# Side-chain changes in a minibinder against an Aha1-like domain

The target is an Activator of Hsp90 ATPase homologue 1/2-like C-terminal domain-containing protein from Actinomycetes.

Target sequence: MDTTIDREIVISRVIDAAPALVFEAFTTVQHLSRWWGPDGFTTTTRSFEFRVGGEWEFVMHGPDGTDYPEWIVWTDIVAPERIVMLHGEHRDDPEAFESHLTFVPDGDRTRIEMRTVFPTPELRDRAIERHGALEGGRQTLDNLAVHVAEMAIARGER

Starting minibinder: SRERALEAVALARELRQFSWQIVMALRRNRDRGGDEESERRLREELREQALEMFERAMRAARGMPFLEDLIERAYGRAMRAARAR

Predicted starting complex, target first:
Amino acid sequence: MDTTIDREIVISRVIDAAPALVFEAFTTVQHLSRWWGPDGFTTTTRSFEFRVGGEWEFVMHGPDGTDYPEWIVWTDIVAPERIVMLHGEHRDDPEAFESHLTFVPDGDRTRIEMRTVFPTPELRDRAIERHGALEGGRQTLDNLAVHVAEMAIARGER
Amino acid sequence: SRERALEAVALARELRQFSWQIVMALRRNRDRGGDEESERRLREELREQALEMFERAMRAARGMPFLEDLIERAYGRAMRAARAR
């Protein structure tokens, strides 16, 4: 029995592109800034380095003008199969959560799974109830799908 | 064609953003002292705009199932945002 089930959220979807292309959408700030976040959010990046132990320091700007400081550490990268990140509001945030992204081939397409593990069930429940993490996560993966579709079209790959 | 596909992507993004334009338009109307009738009329106008955007986007995306799905999700969200309280 998985002992983290009461403190995790799992969201998945199928994206109409091969795993390498979907994975590429995470590898530069130029990509991430076009799709990261729920509908209506934008980002401003302070620093970005995509490598194990590298960080992404940024601010998410909500559609109502609220700013959310964000800090991510890339803790594992296995291209094009997997990314693991530690995600908090600031460096060394004790409430940071882990996001495990897998890019599983599904024919010519990709099933992306985002499994987010919170330090406690209370923090998971708070993210769902106060921050709309389920719908927000779904929107984020939909925005990824839109961006990846654009990437594929621009390269003549459909 | 490639141009039609890129147009469909752009329209899909526009419709996804429209949900928040609806929320902000409704907030602005209330902040100006709008009554229930003015809000109802604004919601109807916003739903009509969402439908027009949806139809345009779906025409551009015809035959592209993943884009059609994304456009349908965006339209659903816009309609929920414009729904009467």

All structures and binding outcomes here are in silico predictions, drawn from a model's assessment of the interface rather than from measurement.

## Val9→Ile/Phe66→Leu

The design carrying Val9→Ile/Phe66→Leu underperforms the starting binder in silico, so the start remains the reference, meaning the best design so far. In the binder's first helix, Val9 rests against target Glu150, and the larger Ile also reaches Ala149 and Ile153. In the third helix, Phe66 covers target Ile15 and Asp16, whereas Leu meets only Asp16. Losing the broad aromatic face may outweigh the added contact at position 9, although either change could be responsible.

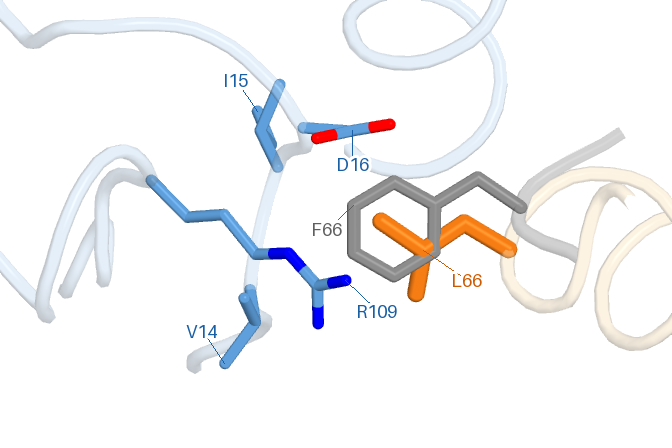
Phe66→Leu near target Val14, Ile15, Asp16 and Arg109, with the old side chain gray, the new one orange and target residues blue. Here and below, any dashes link polar atoms that lie close in one sampled model; some don't hold up in repeat predictions, and the text doesn't count them.

## Ala10→Arg/Phe66→Tyr

With Ala10→Arg/Phe66→Tyr, the modelled interface improves, and this design becomes the reference. Position 10, in the first helix, makes no lasting contact with the target as either residue. Tyr66 still lies against target Asp16 but exchanges Ile15 for Arg158. A ring with a hydroxyl plausibly suits these charged neighbours, though this pair alone cannot assign the credit.

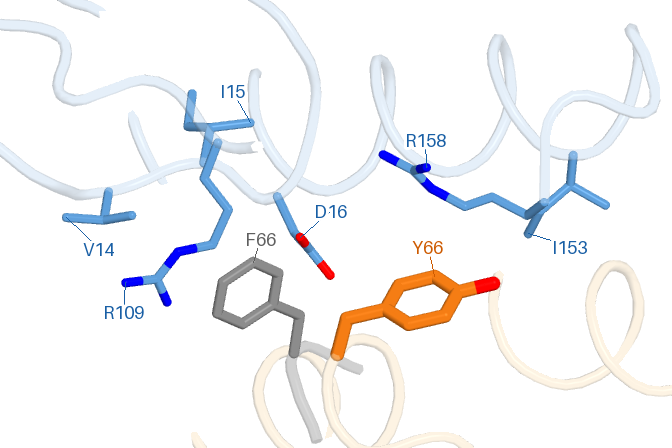
Phe66→Tyr with target Ile15, Asp16, Arg158 and neighbouring residues.

## Arg16→Asp/Tyr66→Gln

Arg16→Asp/Tyr66→Gln comes out far behind in the prediction, and the model cannot place the binder reliably. In the reference, Arg16 of the first helix forms a salt bridge with target Asp39 and a hydrogen bond with Asn143. Asp would bring a negative charge to this acidic patch, while Gln66 removes the ring that lies against target Asp16 and Arg158. Both are plausible liabilities, and neither is kept.

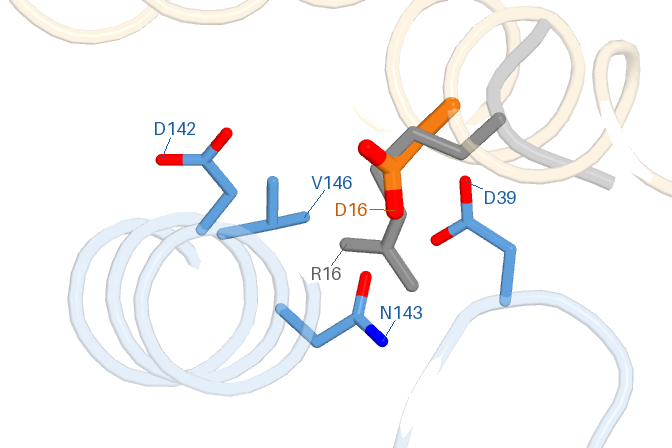
Arg16→Asp, laid onto the earlier design's pose, near target Asp39, Asp142, Asn143 and Val146.

## Arg27→Leu

Arg27→Leu outperforms the reference in silico and is carried forward. Arg27, late in the first helix, only grazes target Asp64, and Leu has no persistent contact at all. The contacts therefore do not explain the gain. Leucine favors helices, so an effect on the binder's own structure is possible.

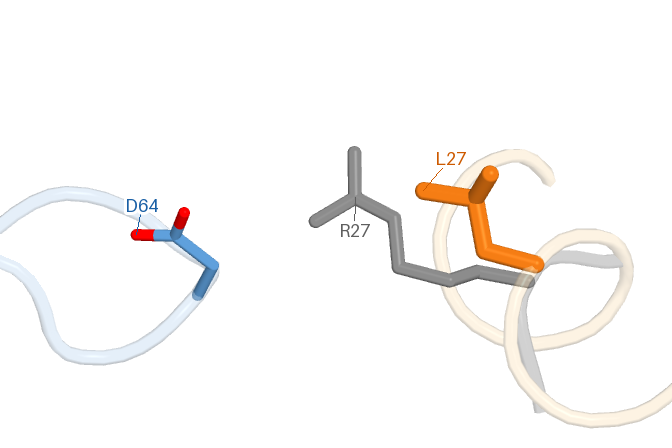
Arg27→Leu beside target Asp64.

## Arg13→Gln/Arg16→Asn

Under Arg13→Gln/Arg16→Asn, the modelled interface deteriorates sharply, leaving no dependable binding geometry. Binder Arg13 normally lies over target Val146 and pairs with Glu150, despite the like charge of target Arg34 nearby. Binder Arg16 pairs with Asp39 and Asp142 and hydrogen-bonds to Asn143. Shorter, neutral amides cannot form these salt bridges, so the first helix probably loses much of its electrostatic match to the target.

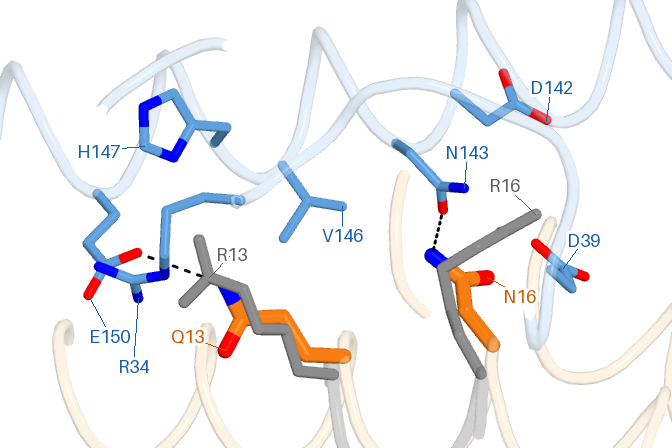
Arg13→Gln/Arg16→Asn facing target residues that include Arg34, Asp39, Asp142, Asn143, Val146 and Glu150.

## Leu70→Val/Arg73→Tyr

The third-helix pair Leu70→Val/Arg73→Tyr underperforms by a wide margin in silico. Leu70 spans target Ala145 and Val146, but the shorter Val reaches only Val146. Tyr73 gives up the salt bridge to target Asp142, instead hydrogen-bonding to Glu135 and leaning on Arg138.

Elsewhere, binder Arg16 gains a hydrogen bond to the backbone of target Gln139, while Trp20, Met24 and Leu67 lose their contacts with target Gly40, Asp64 and Ile153, respectively. Such scattered losses suggest that the binder sits differently, which the new polar contacts do not appear to offset.

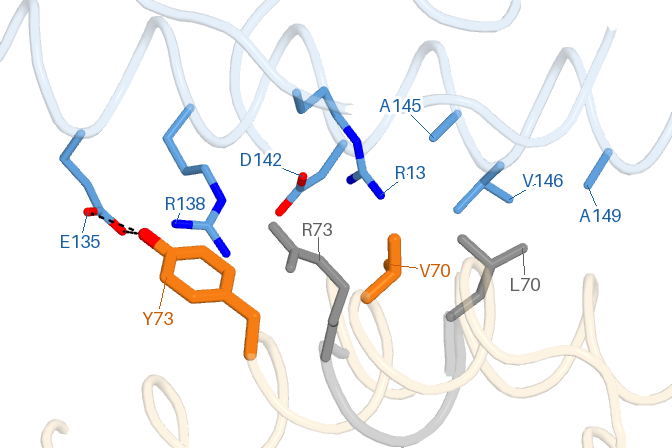
Leu70→Val/Arg73→Tyr among target residues including Glu135, Arg138, Asp142, Ala145 and Val146.

## Arg2→Ile/Met24→His

A large deterioration of the modelled interface follows Arg2→Ile/Met24→His, which alters widely separated parts of the first helix. Arg2 donates a hydrogen bond to the backbone of target Ala154, whereas Ile can only rest against Ile153. Met24 lies against target Asp64, while His merely brushes Pro63. Binder Tyr66 gains a hydrogen bond to the backbone of target Asp16, and binder Arg73 slips off target Arg13. The helix may be less well held at both changed sites.

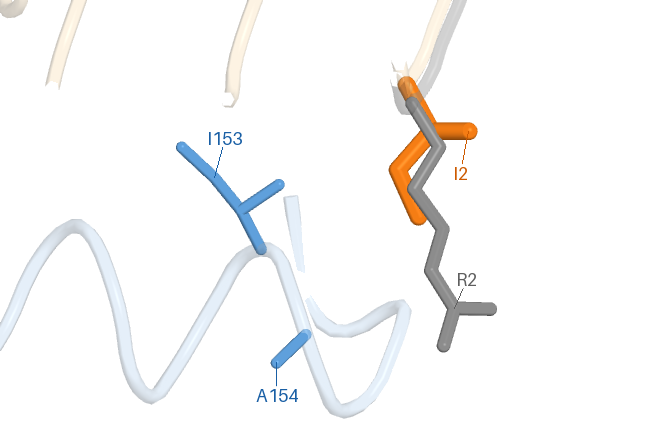
Arg2→Ile next to target Ile153 and Ala154.

## Met24→Ile/Arg77→Met

In the prediction, Met24→Ile/Arg77→Met comes out behind the reference. Ile24 shifts its contact from target Asp64 to Pro63. In the third helix, Met77 preserves the contact that Arg77 makes with target Gln139 but loses the salt bridges to Asp39 and Glu135. Removing a positive charge between acidic residues is a likely cost, though the branched Ile may also contribute.

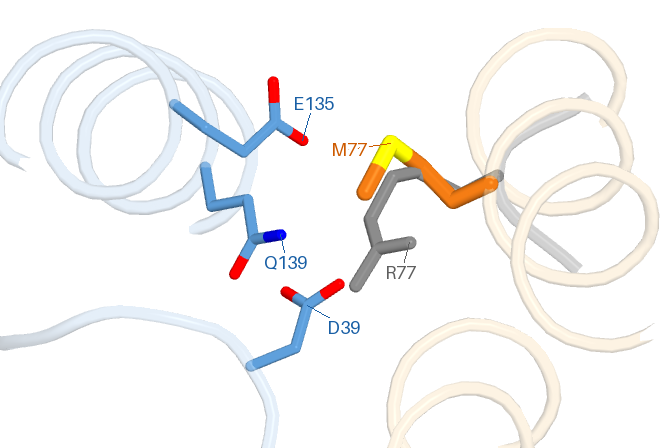
Arg77→Met with target Asp39, Glu135 and Gln139.

## Met24→His

On its own, Met24→His underperforms the reference in silico. His again leaves target Asp64 and only skims Pro63, and binder Arg77 loses its salt bridge to target Glu135. A rigid ring may fit this target loop less readily than a flexible chain. The decline is smaller than with Arg2→Ile/Met24→His, which suggests that replacing Arg2 carries a cost of its own in that pair.

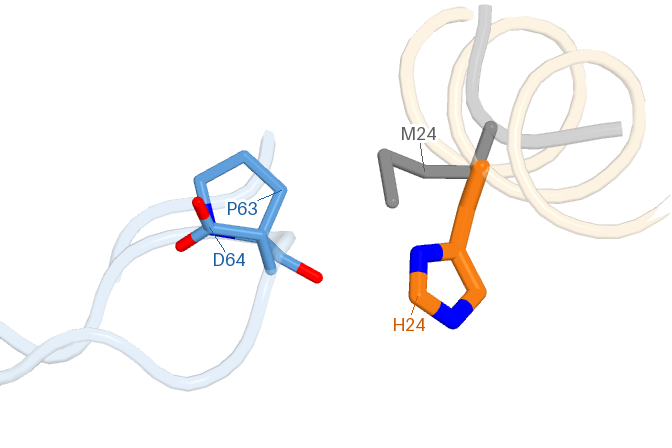
Met24→His beside target Pro63 and Asp64.

## Val9→Tyr/Arg13→Phe

Val9→Tyr/Arg13→Phe falls far behind in the prediction, with no trustworthy placement of the binder. In the reference, both binder residues meet target Glu150, Val9 through close contact and Arg13 through a salt bridge. The aromatic replacements remove that charge pairing and may crowd the target helix around Val146 and Glu150.

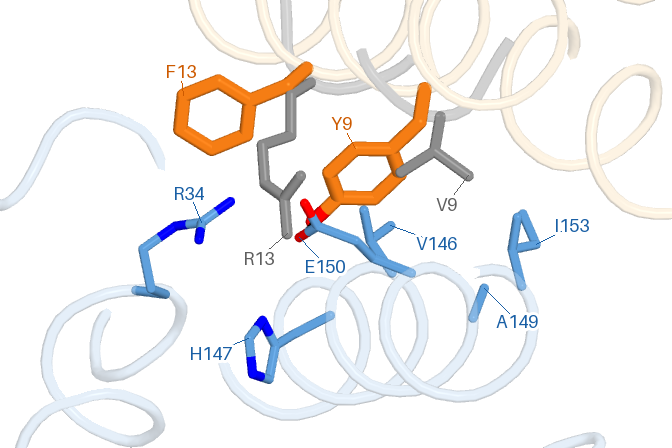
Val9→Tyr/Arg13→Phe facing target residues including Val146, Ala149, Glu150 and Ile153.

## Tyr66→Phe

The modelled interface deteriorates greatly with Tyr66→Phe, which restores the starting residue. In the reference, Tyr66 contacts target Asp16, Ala149 and Arg158. Phe keeps Asp16 and Ala149 but trades Arg158 for Ile15, and binder Arg73 no longer rests on target Arg13. Since only the hydroxyl is removed, this design isolates its value, which probably lies in suiting the ring to a polar edge of the site. It also supports Tyr66 as a source of the earlier gain from Ala10→Arg/Phe66→Tyr.

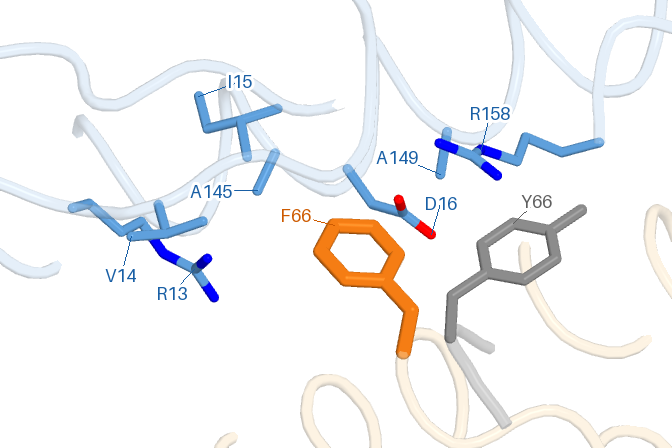
Tyr66→Phe surrounded by target residues including Ile15, Asp16, Ala149 and Arg158.

## Leu67→Tyr

Leu67→Tyr underperforms severely in silico, and the model finds no convincing arrangement of the complex. Leu67, in the third helix, makes a hydrophobic contact with target Ile153. A longer, rigid ring with a polar tip probably cannot fit the same space. Tyrosine thus suits position 66 but not its immediate neighbour.

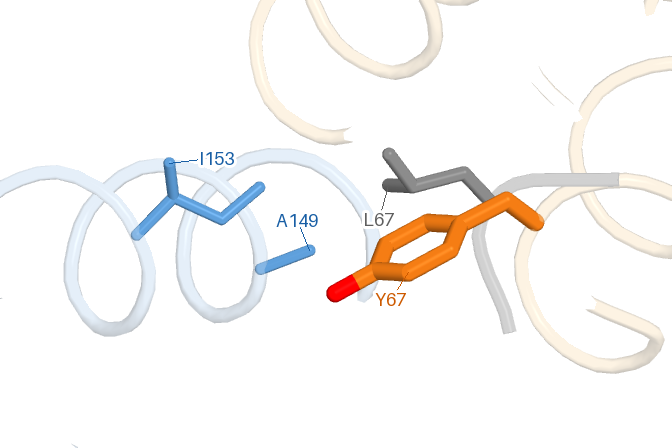
Leu67→Tyr near target Ala149 and Ile153.

## Trp20→Val/Met64→Arg

The design with Trp20→Val/Met64→Arg comes out ahead in the prediction and becomes the reference. Val20, in the first helix, touches the same target residues as Trp, namely Asp39, Gly40 and Pro63, with far less bulk. In a binder loop, Met64 has no regular target contact, and Arg only lightly meets Ile153 and Arg158.

Binder Leu6 now reaches target Glu150 and binder Val9 reaches Val146 and Ala149, while Leu70 loses target Ala145 and Arg77 loses its salt bridge to Glu135. The smaller residue at 20 may let the first helix settle closer, although Arg64 could share the credit.

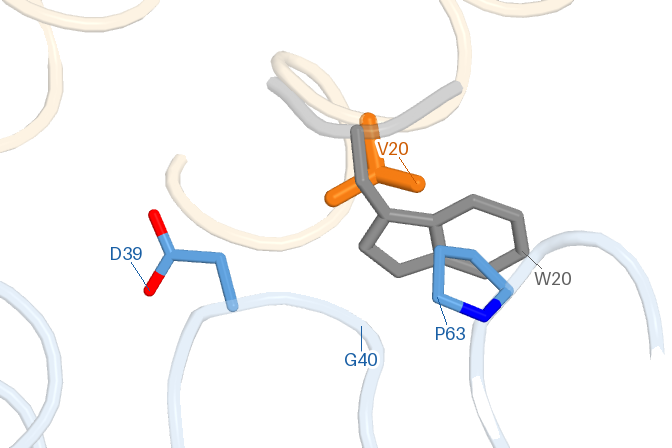
Trp20→Val against target Asp39, Gly40 and Pro63.

## Val23→Ile

Val23→Ile leaves the modelled interface essentially unchanged and is not adopted. Neither side chain at this first-helix position engages the target consistently, so the added methyl group appears to have little to act on.

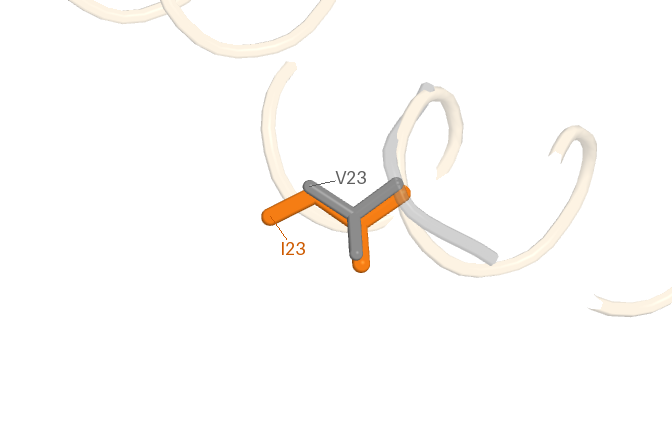
Val23→Ile, with no target residue close enough to be drawn.

## Arg16→Gln/Val23→Ile

In silico, Arg16→Gln/Val23→Ile performs about as well as the reference, which is retained. Ile23 again stays clear of the target. Gln16 keeps the hydrogen bond to target Asn143 but loses the salt bridges to Asp39 and Asp142. Binder Arg77 now pairs with target Asp142 and Arg80 with Glu135, and Tyr66 hydrogen-bonds to the backbone of target Val14, while binder Val9 leaves Val146 and Ala149. The third helix seems to compensate, making the charge at 16 dispensable in this background.

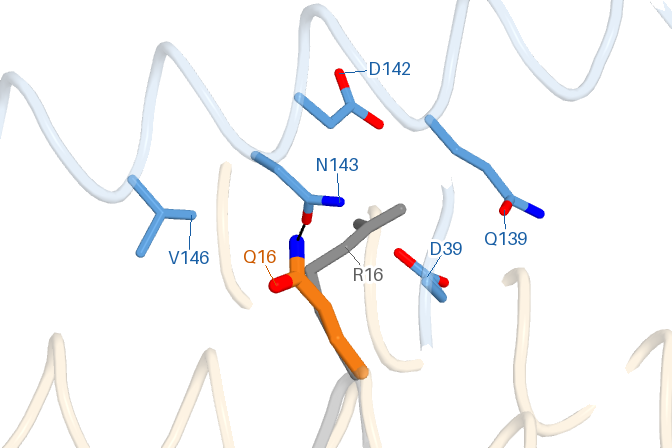
Arg16→Gln near target Asp39, Gln139, Asp142, Asn143 and Val146.

## Val20→Gly

With Val20→Gly, the design comes out behind in the prediction. Gly loses target Asp39 and is only marginally in contact with Gly40 and Pro63. Binder Arg16, Leu27 and Leu70 gain contacts with target Asn143, Asp64 and Ala145, respectively, but binder Arg13 leaves Val146 and Arg73 leaves target Arg13. Although Val serves in place of Trp, some side chain seems necessary to cover these loops, and glycine may also destabilize the helix.

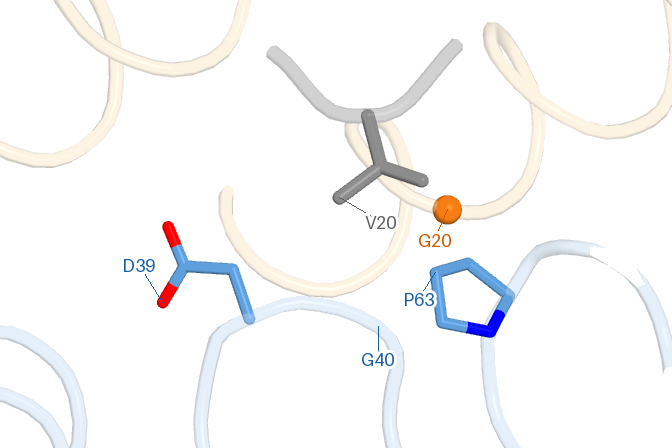
Val20→Gly opposite target Asp39, Gly40 and Pro63.

## Met24→Gln

Met24→Gln comes out level with the reference in the prediction and is not carried forward. Gln replaces the contact with target Asp64 by a hydrogen bond to the backbone of Pro63, and binder Arg77 regains its salt bridge to target Glu135. Taken with the His and Ile designs, this suggests that position 24 prefers a flexible, unbranched chain, whether polar or not.

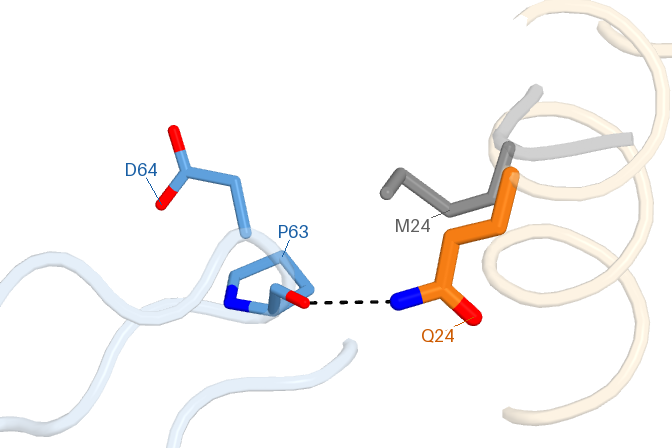
Met24→Gln beside target Pro63 and Asp64.

## Arg16→Ser/Arg73→Lys

The modelled interface holds steady under Arg16→Ser/Arg73→Lys, and the reference stands. The short Ser16 hardly reaches target Asp39 and Asn143. Lys73 stays near the like-charged target Arg13 but loses the salt bridge to Asp142. Binder Arg77 takes up Asp142 and Tyr66 hydrogen-bonds to target Arg13, while binder Val9 loses Val146 and Ala149. As with Gln16, neighbouring residues appear to make up for the missing salt bridges.

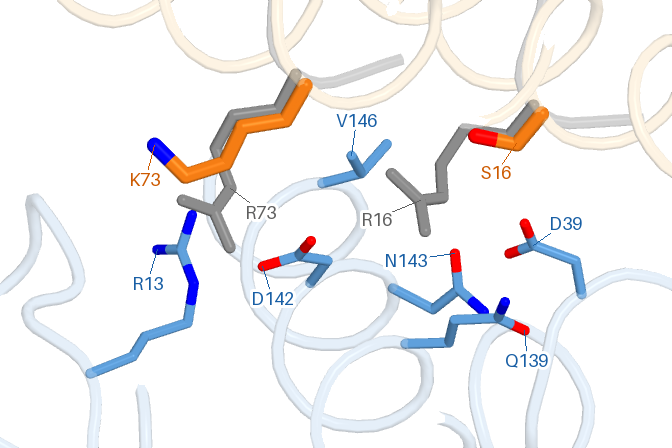
Arg16→Ser/Arg73→Lys near target residues including Arg13, Asp39, Asp142 and Asn143.

## The resulting design and the target's preferences

The best design overall carries Ala10→Arg/Trp20→Val/Arg27→Leu/Met64→Arg/Phe66→Tyr. It far outperforms the start in silico, and its interface is predicted with confidence.

Final sequence: SRERALEAVRLARELRQFSVQIVMALLRNRDRGGDEESERRLREELREQALEMFERAMRAARGRPYLEDLIERAYGRAMRAARAR

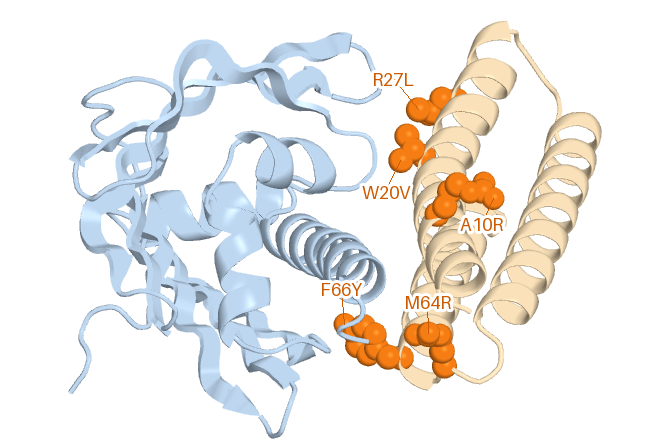
The whole final complex, with the target pale blue, the binder pale orange and side chains that differ from the start as orange spheres.

The predictions favor a binder whose first and third helices lay compact hydrophobic residues along the target helix from Val146 to Ala154. Binder Ala5, Leu6, Val9, Leu67 and Leu70 fill this role. The clearest single preference at the interface, alongside Leu over Tyr at 67, is for Tyr over Phe at 66, where the final model shows contact with target Ile15 and a hydrogen bond to the backbone of Asp16. Against the target loops, the predictions favor a modest side chain such as Val at 20 and a flexible Met or Gln at 24. Leu is favored over Arg at 27 without a clear contact to explain it.

The target's acidic residues are best met with positive charge: binder Arg13 for Glu150, and Arg16, Arg73 and Arg77 for Asp39 and Asp142. Position 16 tolerates Gln or Ser in designs where Arg77 takes up Asp142. Binder Arg2, Arg13 and Arg77 appear worth keeping, although each is replaced only alongside another change.

The predictions argue against Gly at 20, His at 24, Phe at 66 and Tyr at 67. With less certainty, because the evidence comes from paired changes, they also disfavor aromatic residues at 9, 13 and 73, shortening Leu70, an acid at 16, and removing the charges at 13 and 16 together.